The target was the transcriptional antiterminator Rof from a Gammaproteobacteria bacterium.

Target sequence: MKKSGTPYHPIPCADYSRYECAIVQHQYLRLAWQDQQNFLQLHKVRPVDLLTRASEEFIIVLDEENHRHQVRLDYIRHCTILGNLCQ

Starting nanobody (VHH), numbered sequentially along the chain: QVQLVESGGGSVQAGGSLRLSCAASGSLSSLKITAWFRQAPGKGREGVAVIAFGIGGTDAVKGRFTISQDNAKNTLYLQMNSLKPEDTAMYYCAATSSLDVYGNLFSDSVYDYWGQGTQVTVSS

The predicted pose of the binder on its target:
């Protein structure tokens, strides 16, 4: 199994479960993460999936322009739940 | 209205260190995103360090600079280590009180409040 660049540091199970819940409950998040250039990105996003590849875990999110971002979970720096689509 | 005032600039030899300070006239804790930028002569203004949501510190200088914030003293800091001549620039403190700002936080378009700057000169 190949590992890319920086070694992945698994996140706590409680945080992983929080992302799972956000997907199931159709939540919007204010998410901050370090991108591949190490800049801090901040977006309002809708999480749509979690995936594991080469022993690294990622969240798939759509921003307000419907651009897809695949974010490795250990690069997430901040996550605030903004609400969900249902009133 | 928030005013930002930088201090701590000066001349230093390569390999040295400086700590810049940015005093805020209003409550620094009400500013949600804070940053340091720099501008060398003839160059565009570039972000060097950012604090957002209490989480400090991505820098564009490969780990040589550290941003920190002391809300009790109403002051933002930039610790600059292993200085190189290419770090010579005017350094600016910046902030915004808005959480509806999205995108790359190292872009100067994110920030509403700016200081007048403090000069850092690194000699070889």
């Amino acid at each position: 199994m190949k590992k890319s660049g920086t070694p992945y540091h698994p996140i706590p199970c409680a945080d992983y479960s929080r992302y799972e819940c956000a997907i199931v409950q159709h939540q919007y998040l204010r998410l901050a993460w370090q991108d591949q250039q190490n800049f801090l990105q901040l977006h309002k996003v809708r999480p749509v999936d979690l995936l594991t590849r080469a022993s690294e875990e990622f969240i798939i999110v759509l921003d307000e322009e419907n651009h897809r971002h695949q974010v490795r979970l250990d690069y997430i720096r901040h996550c605030t739940i903004l609400g969900n689509l249902c009133q | 209205q928030v005013q930002l005032v930088e201090s701590g600039g000066g001349s230093v030899q390569a390999g040295g260190s400086l700590r810049l300070s940015c005093a805020a006239s209003g409550s620094l804790s009400s500013l949600k995103i804070t940053a340091w930028f720099r501008q060398a002569p003839g160059k565009g203004r570039e972000g060097v360090a950012v604090i957002a949501f209490g989480i400090g510190g991505t820098d564009a200088v490969k780990g040589r600079f550290t941003i920190s914030q002391d809300n009790a003293k109403n002051t933002l800091y930039l610790q600059m280590n292993s200085l190189k001549p290419e770090d010579t620039a005017m350094y600016y403190c910046a902030a915004t009180s808005s959480l509806d700002v999205y995108g790359n936080l190292f872009s100067d378009s994110v920030y509403d409040y700016w200081g007048q700057g403090t000069q850092v000169t690194v000699s070889s």

All structures and changes in binding were predicted computationally, and none was confirmed by experiment.

## Round 1: D59S and F106Y

When D59S and F106Y were introduced into the starting design, the first baseline, predicted binding was greatly weakened. Asp59 in CDR2 had grazed target Asn38, while Phe106 in CDR3 had rested against target Phe39 and Leu40. The variant could not be placed reliably on Rof, and the effects of the lost charge and added hydroxyl could not be separated.

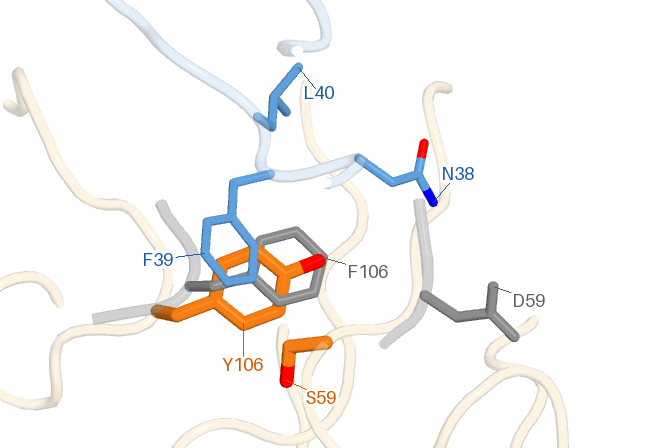
F106Y and D59S near target Asn38, Phe39 and Leu40, with old side chains in gray, new ones in orange and target residues in blue. The close-ups each come from a single predicted structure, whose polar contacts are dashed; some don't hold up in repeat predictions, and the text doesn't count them.

## Round 2: F53N and N104D

Carrying F53N and N104D, the modelled complex appeared far less stable than the baseline. Phe53 in CDR2 had lain against target Arg30, Leu42 and His78, and Asn104 in CDR3 against target Phe39. No dependable arrangement emerged; either removing an aromatic ring or placing a charge beside a hydrophobic residue could have been responsible.

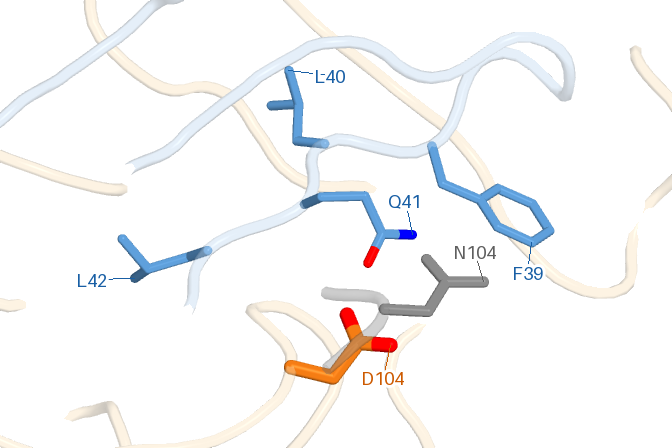
N104D beside target Phe39, Leu40, Gln41 and Leu42.

## Round 3: V50T, N104M and L105E

The variant combining V50T, N104M and L105E was predicted to be a much weaker binder than the baseline. Val50 in CDR2 had only brushed target Leu40, whereas Leu105 in CDR3 had shared a backbone hydrogen bond with it and nestled against both it and target Leu42. Burying glutamate there would probably be costly, although the binding mode was uncertain and the other substitutions may have contributed.

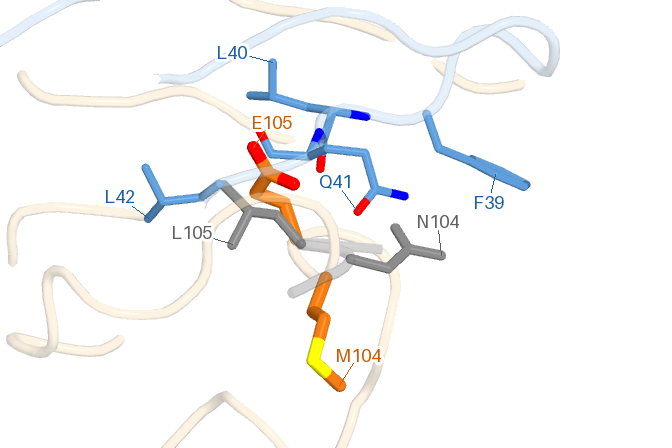
L105E and N104M, superimposed on the earlier pose, with target Phe39 through Leu42.

## Round 4: I55P

Modelling indicated that I55P strengthened the interface, and this variant became the baseline. Ile55 in CDR2 had contacted target Arg77 and His78, but proline made no lasting contact. Elsewhere, binder Phe53 reached target Ala32 and binder Leu99 gained a backbone hydrogen bond to target Arg30, while binder Thr58 lost its bond to target Gln34. Proline restricts the backbone, so it may have helped by shaping the loop.

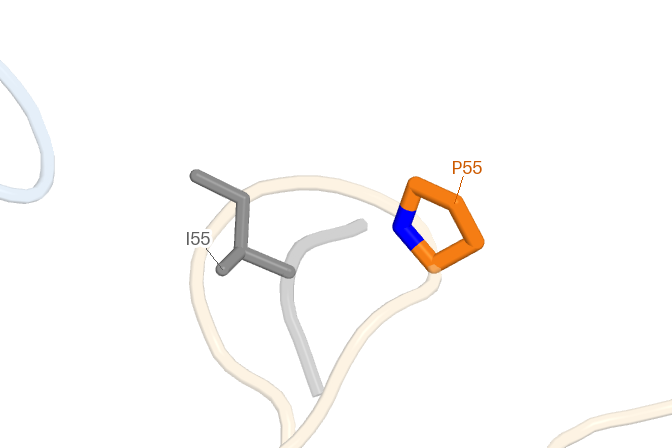
I55P, with the old binder superimposed on the new pose and no target residue near enough to draw.

## Round 5: F53T and V101W

Together, F53T and V101W sharply lowered predicted affinity. Binder Phe53 had covered target Ala32, Leu42 and His78, while Val101 in CDR3 had lightly touched target Arg30 and Leu42. Threonine may have been too small, or tryptophan too bulky, but there was no reliable structure to distinguish these possibilities.

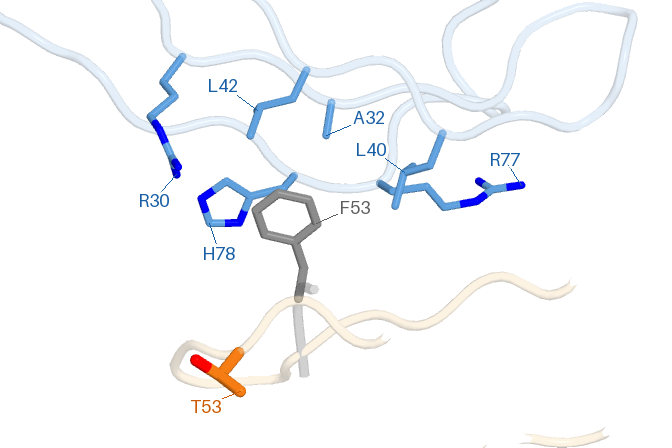
F53T, overlaid on the earlier pose, with target residues including Ala32, Leu42 and His78.

## Round 6: G103V

When G103V was introduced into the baseline, computed binding was greatly weakened. Gly103 in CDR3 had formed a backbone-to-backbone hydrogen bond with target Leu42. With valine, the backbone bonded to target Gln41 instead, and the nanobody shifted. New hydrogen bonds to target His78 appeared, but both contacts gained in round 4 disappeared. The close backbone pairing probably left no room for a branched side chain.

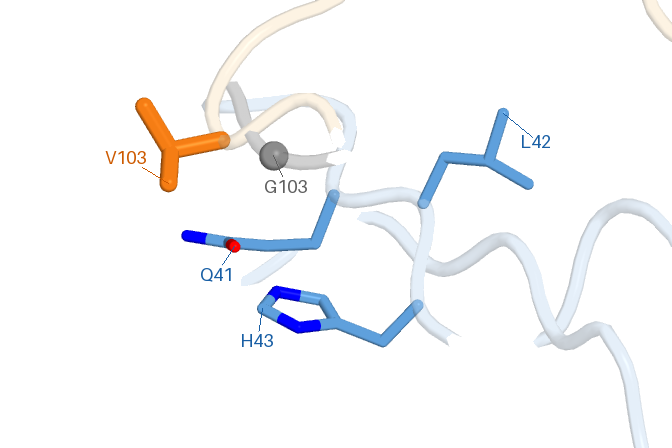
G103V beside target Gln41, Leu42 and His43.

## Round 7: F53L and N104A

With F53L and N104A, the predicted complex appeared far less stable than the baseline, and its geometry was uncertain. Leucine preserved hydrophobicity but lacked the flat ring that had met target Ala32, Leu42 and His78, while alanine shortened the side chain facing target Phe39. Either loss may have mattered.

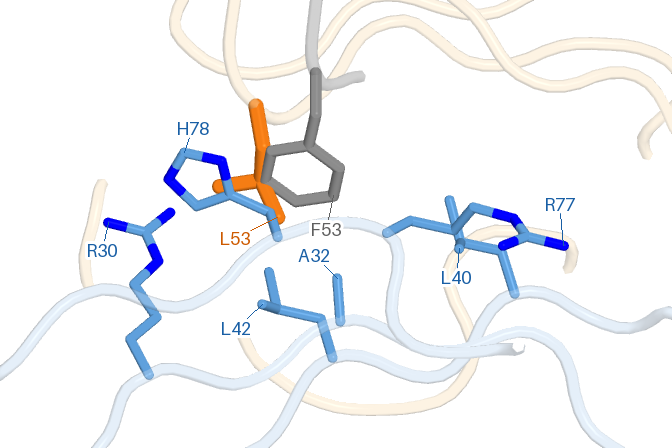
F53L with target residues including Ala32, Leu42 and His78.

## Round 8: Y102S

The Y102S variant was predicted to bind about as well as the baseline and was not retained. Tyr102 in CDR3 had spread across target Arg30, Leu42, His43 and Lys44. Serine instead hydrogen-bonded to target His43, which may have offset the lost packing.

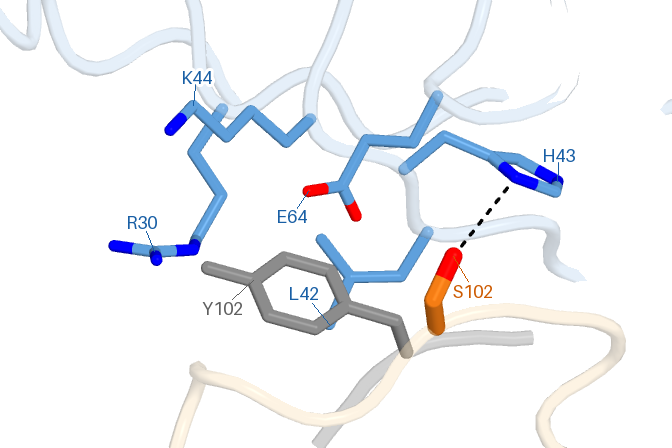
Y102S with target Arg30, Leu42, His43, Lys44 and Glu64.

## Round 9: Y102G

In the model, Y102G left the strength of the interface essentially intact, and the baseline stood. Glycine merely skimmed target Leu42 and His43, while binder Asp100 gained a possibly compensating salt bridge with target Arg30. Despite its broad contacts, the tyrosine ring again seemed dispensable.

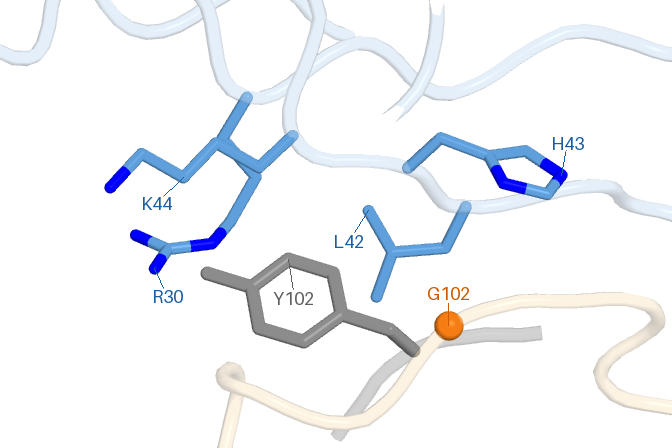
Y102G with target Arg30, Leu42, His43 and Lys44.

## Round 10: A52T, Y102W and F106Y

The combination of A52T, Y102W and F106Y markedly lowered expected affinity. Both enlarged aromatic residues kept their target partners, and Thr52 in CDR2 lightly touched target Leu40 and His78. Binder Val50 settled against target Leu40, but the round 4 contacts with target Ala32 and Arg30 were lost again. This suggested a disturbed fit without implicating any single substitution.

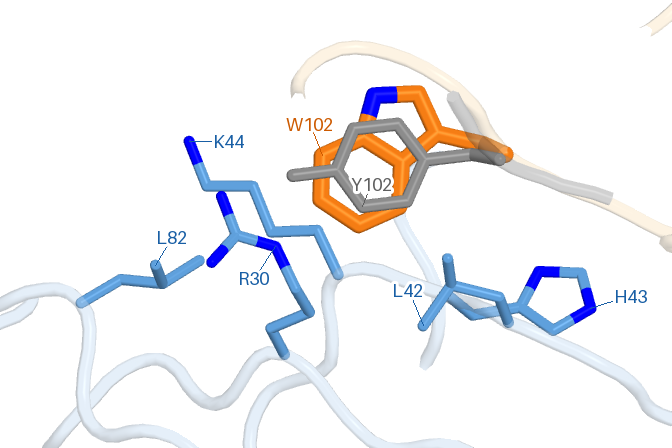
Y102W with target Arg30, Leu42, His43, Lys44 and Leu82.

## Round 11: T58S and N104S

Introducing T58S and N104S greatly weakened predicted binding. Position 58 in CDR2 exchanged target Gln34 for Arg77, and binder Ser104 scarcely reached target Phe39, against which asparagine had rested. Despite gains elsewhere, including the Asp100 salt bridge to target Arg30, binder Phe53 and Phe106 lost their packing against target Leu42 and Leu40, respectively. The smaller side chains may have loosened this hydrophobic patch.

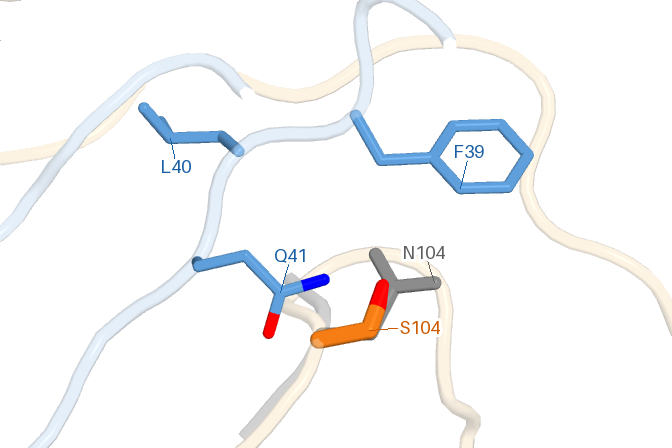
N104S beside target Phe39, Leu40 and Gln41.

## Round 12: G56Y, G57Y and F106Y

Carrying G56Y, G57Y and F106Y, the modelled complex appeared more stable than the baseline, and all three were carried forward. Neither CDR2 glycine had made a persistent contact. Tyr56 now lay against target Leu40 and Arg77, Tyr57 brushed target Asn38, and Tyr106 kept the partners of phenylalanine. Binder Asp59 gained a hydrogen bond to target Asn38, while binder Tyr102 left target Arg30. An aromatic ring suits both leucine and arginine, making Tyr56 a plausible contributor, though it was not tested alone.

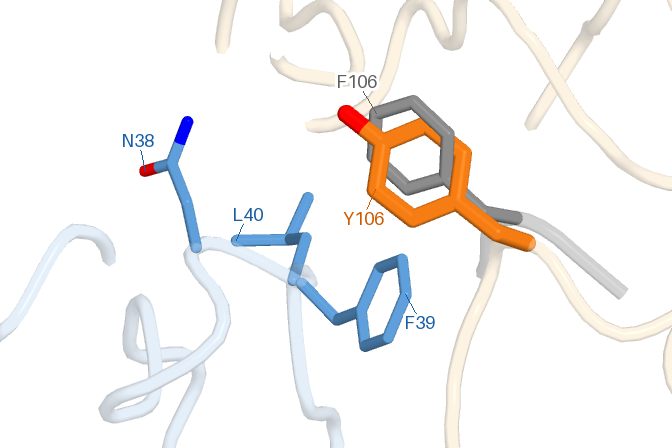
F106Y beside target Asn38, Phe39 and Leu40.

## Round 13: T58S

Set against the new baseline, the T58S variant was predicted to be a roughly equivalent binder and was not adopted. Neither side chain engaged Rof consistently in this background, which probably explained why the methyl group mattered little.

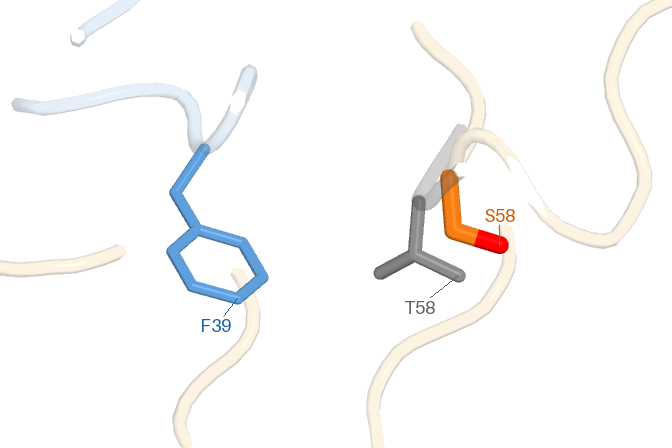
T58S with target Phe39.

## Round 14: A52V and Y102S

According to the model, A52V and Y102S strengthened the interface, and both entered the baseline. Binder Ala52 had grazed target Leu40, and valine extended this light contact to Leu42. Binder Ser102 traded packing against target His43 and Lys44 for a hydrogen bond to His43, and binder Val101 closed onto target Leu42. Since Y102S had been neutral earlier, the gain may have depended on valine or on the altered background.

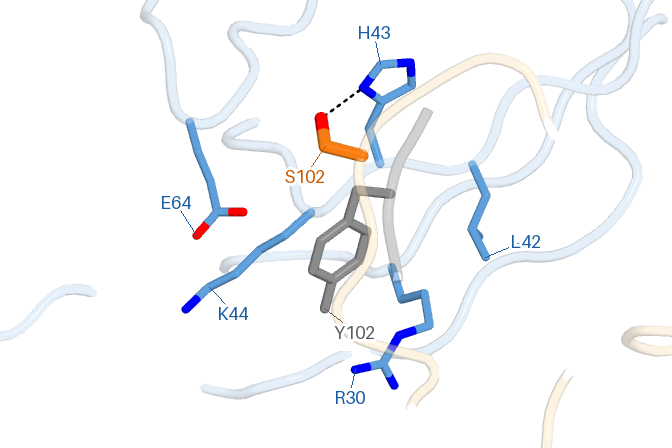
Y102S among target Arg30, Leu42, His43, Lys44 and Glu64.

## Round 15: D59N, V101W and N104V

The effect of D59N, V101W and N104V was a large fall in computed affinity. Binder Asn59 preserved the hydrogen bond to target Asn38, and binder Val104 still met target Phe39. However, tryptophan touched target Leu42 only lightly, and binder Ser102 lost its bond to target His43. Bulk at position 101 may have distorted CDR3, although V101W was not isolated here or in round 5.

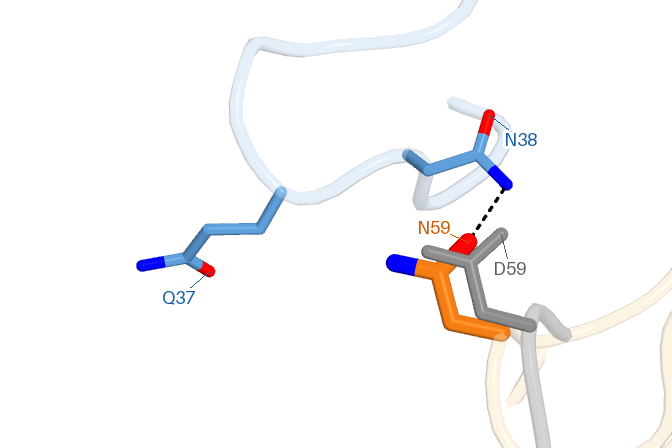
D59N beside target Gln37 and Asn38.

## Round 16: Y106F

When Y106F was introduced, predicted binding was essentially unchanged, and the baseline kept tyrosine. Both rings lay against target Phe39 and Leu40, and binder Thr58 gained contact with Phe39. The hydroxyl thus seemed unimportant, suggesting that the accompanying substitutions had driven rounds 1, 10 and 12.

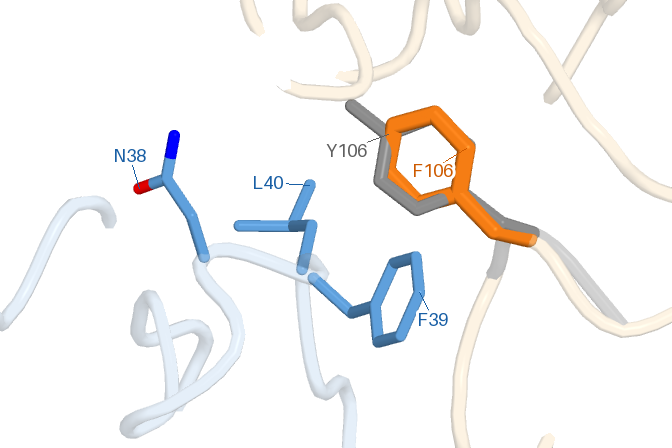
Y106F beside target Asn38, Phe39 and Leu40.

## Round 17: S102H and Y106N

With S102H and Y106N, the computed complex appeared far less stable than the baseline. Histidine gave up serine's bond to target His43, instead contacting target Lys44 and hydrogen-bonding to target Glu64. Binder Asn106 retained target Phe39 but lost Leu40. Removing the ring from this hydrophobic surface was a plausible cause, though histidine could not be excluded.

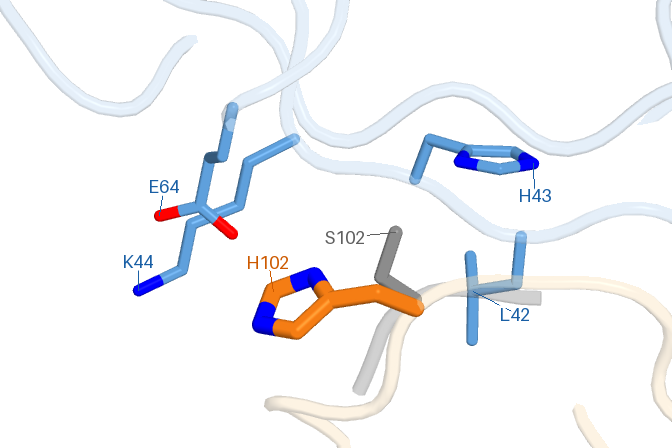
S102H with target Leu42, His43, Lys44 and Glu64.

## The final design and the preferences of Rof

The best design emerged from round 14 and carried A52V, I55P, G56Y, G57Y, Y102S and F106Y. It had a confidently modelled interface and was predicted to bind far better than the starting nanobody.

Final sequence: QVQLVESGGGSVQAGGSLRLSCAASGSLSSLKITAWFRQAPGKGREGVAVIVFGPYYTDAVKGRFTISQDNAKNTLYLQMNSLKPEDTAMYYCAATSSLDVSGNLYSDSVYDYWGQGTQVTVSS

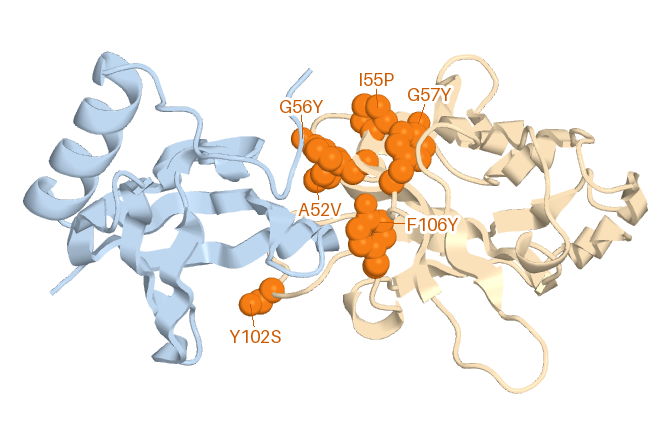
The final complex, with Rof in pale blue, the nanobody in pale orange and side chains differing from the start as orange spheres.

The predictions favored a CDR3 that paired with a Rof strand, with the backbones of binder Gly103 and Leu105 bonded to target Leu42 and Leu40. Alongside these, they favored keeping Asn104 against target Phe39 and either phenylalanine or tyrosine at 106 over target Phe39 and Leu40. A small residue sufficed at 102, while binder Leu99 and Asp100 engaged target Arg30. In CDR2, the preferred combination included Val52, Pro55, Phe53 against target Ala32, Leu42 and His78, Tyr56 against target Leu40 and Arg77, and Asp59 bonded to target Asn38.

The clearest change to avoid was a branched side chain at binder position 103. With less certainty, because these substitutions came in combinations, the predictions also disfavored replacing Phe53 or Asn104, placing tryptophan at 101, introducing a charge at 105 and removing the aromatic ring at 106.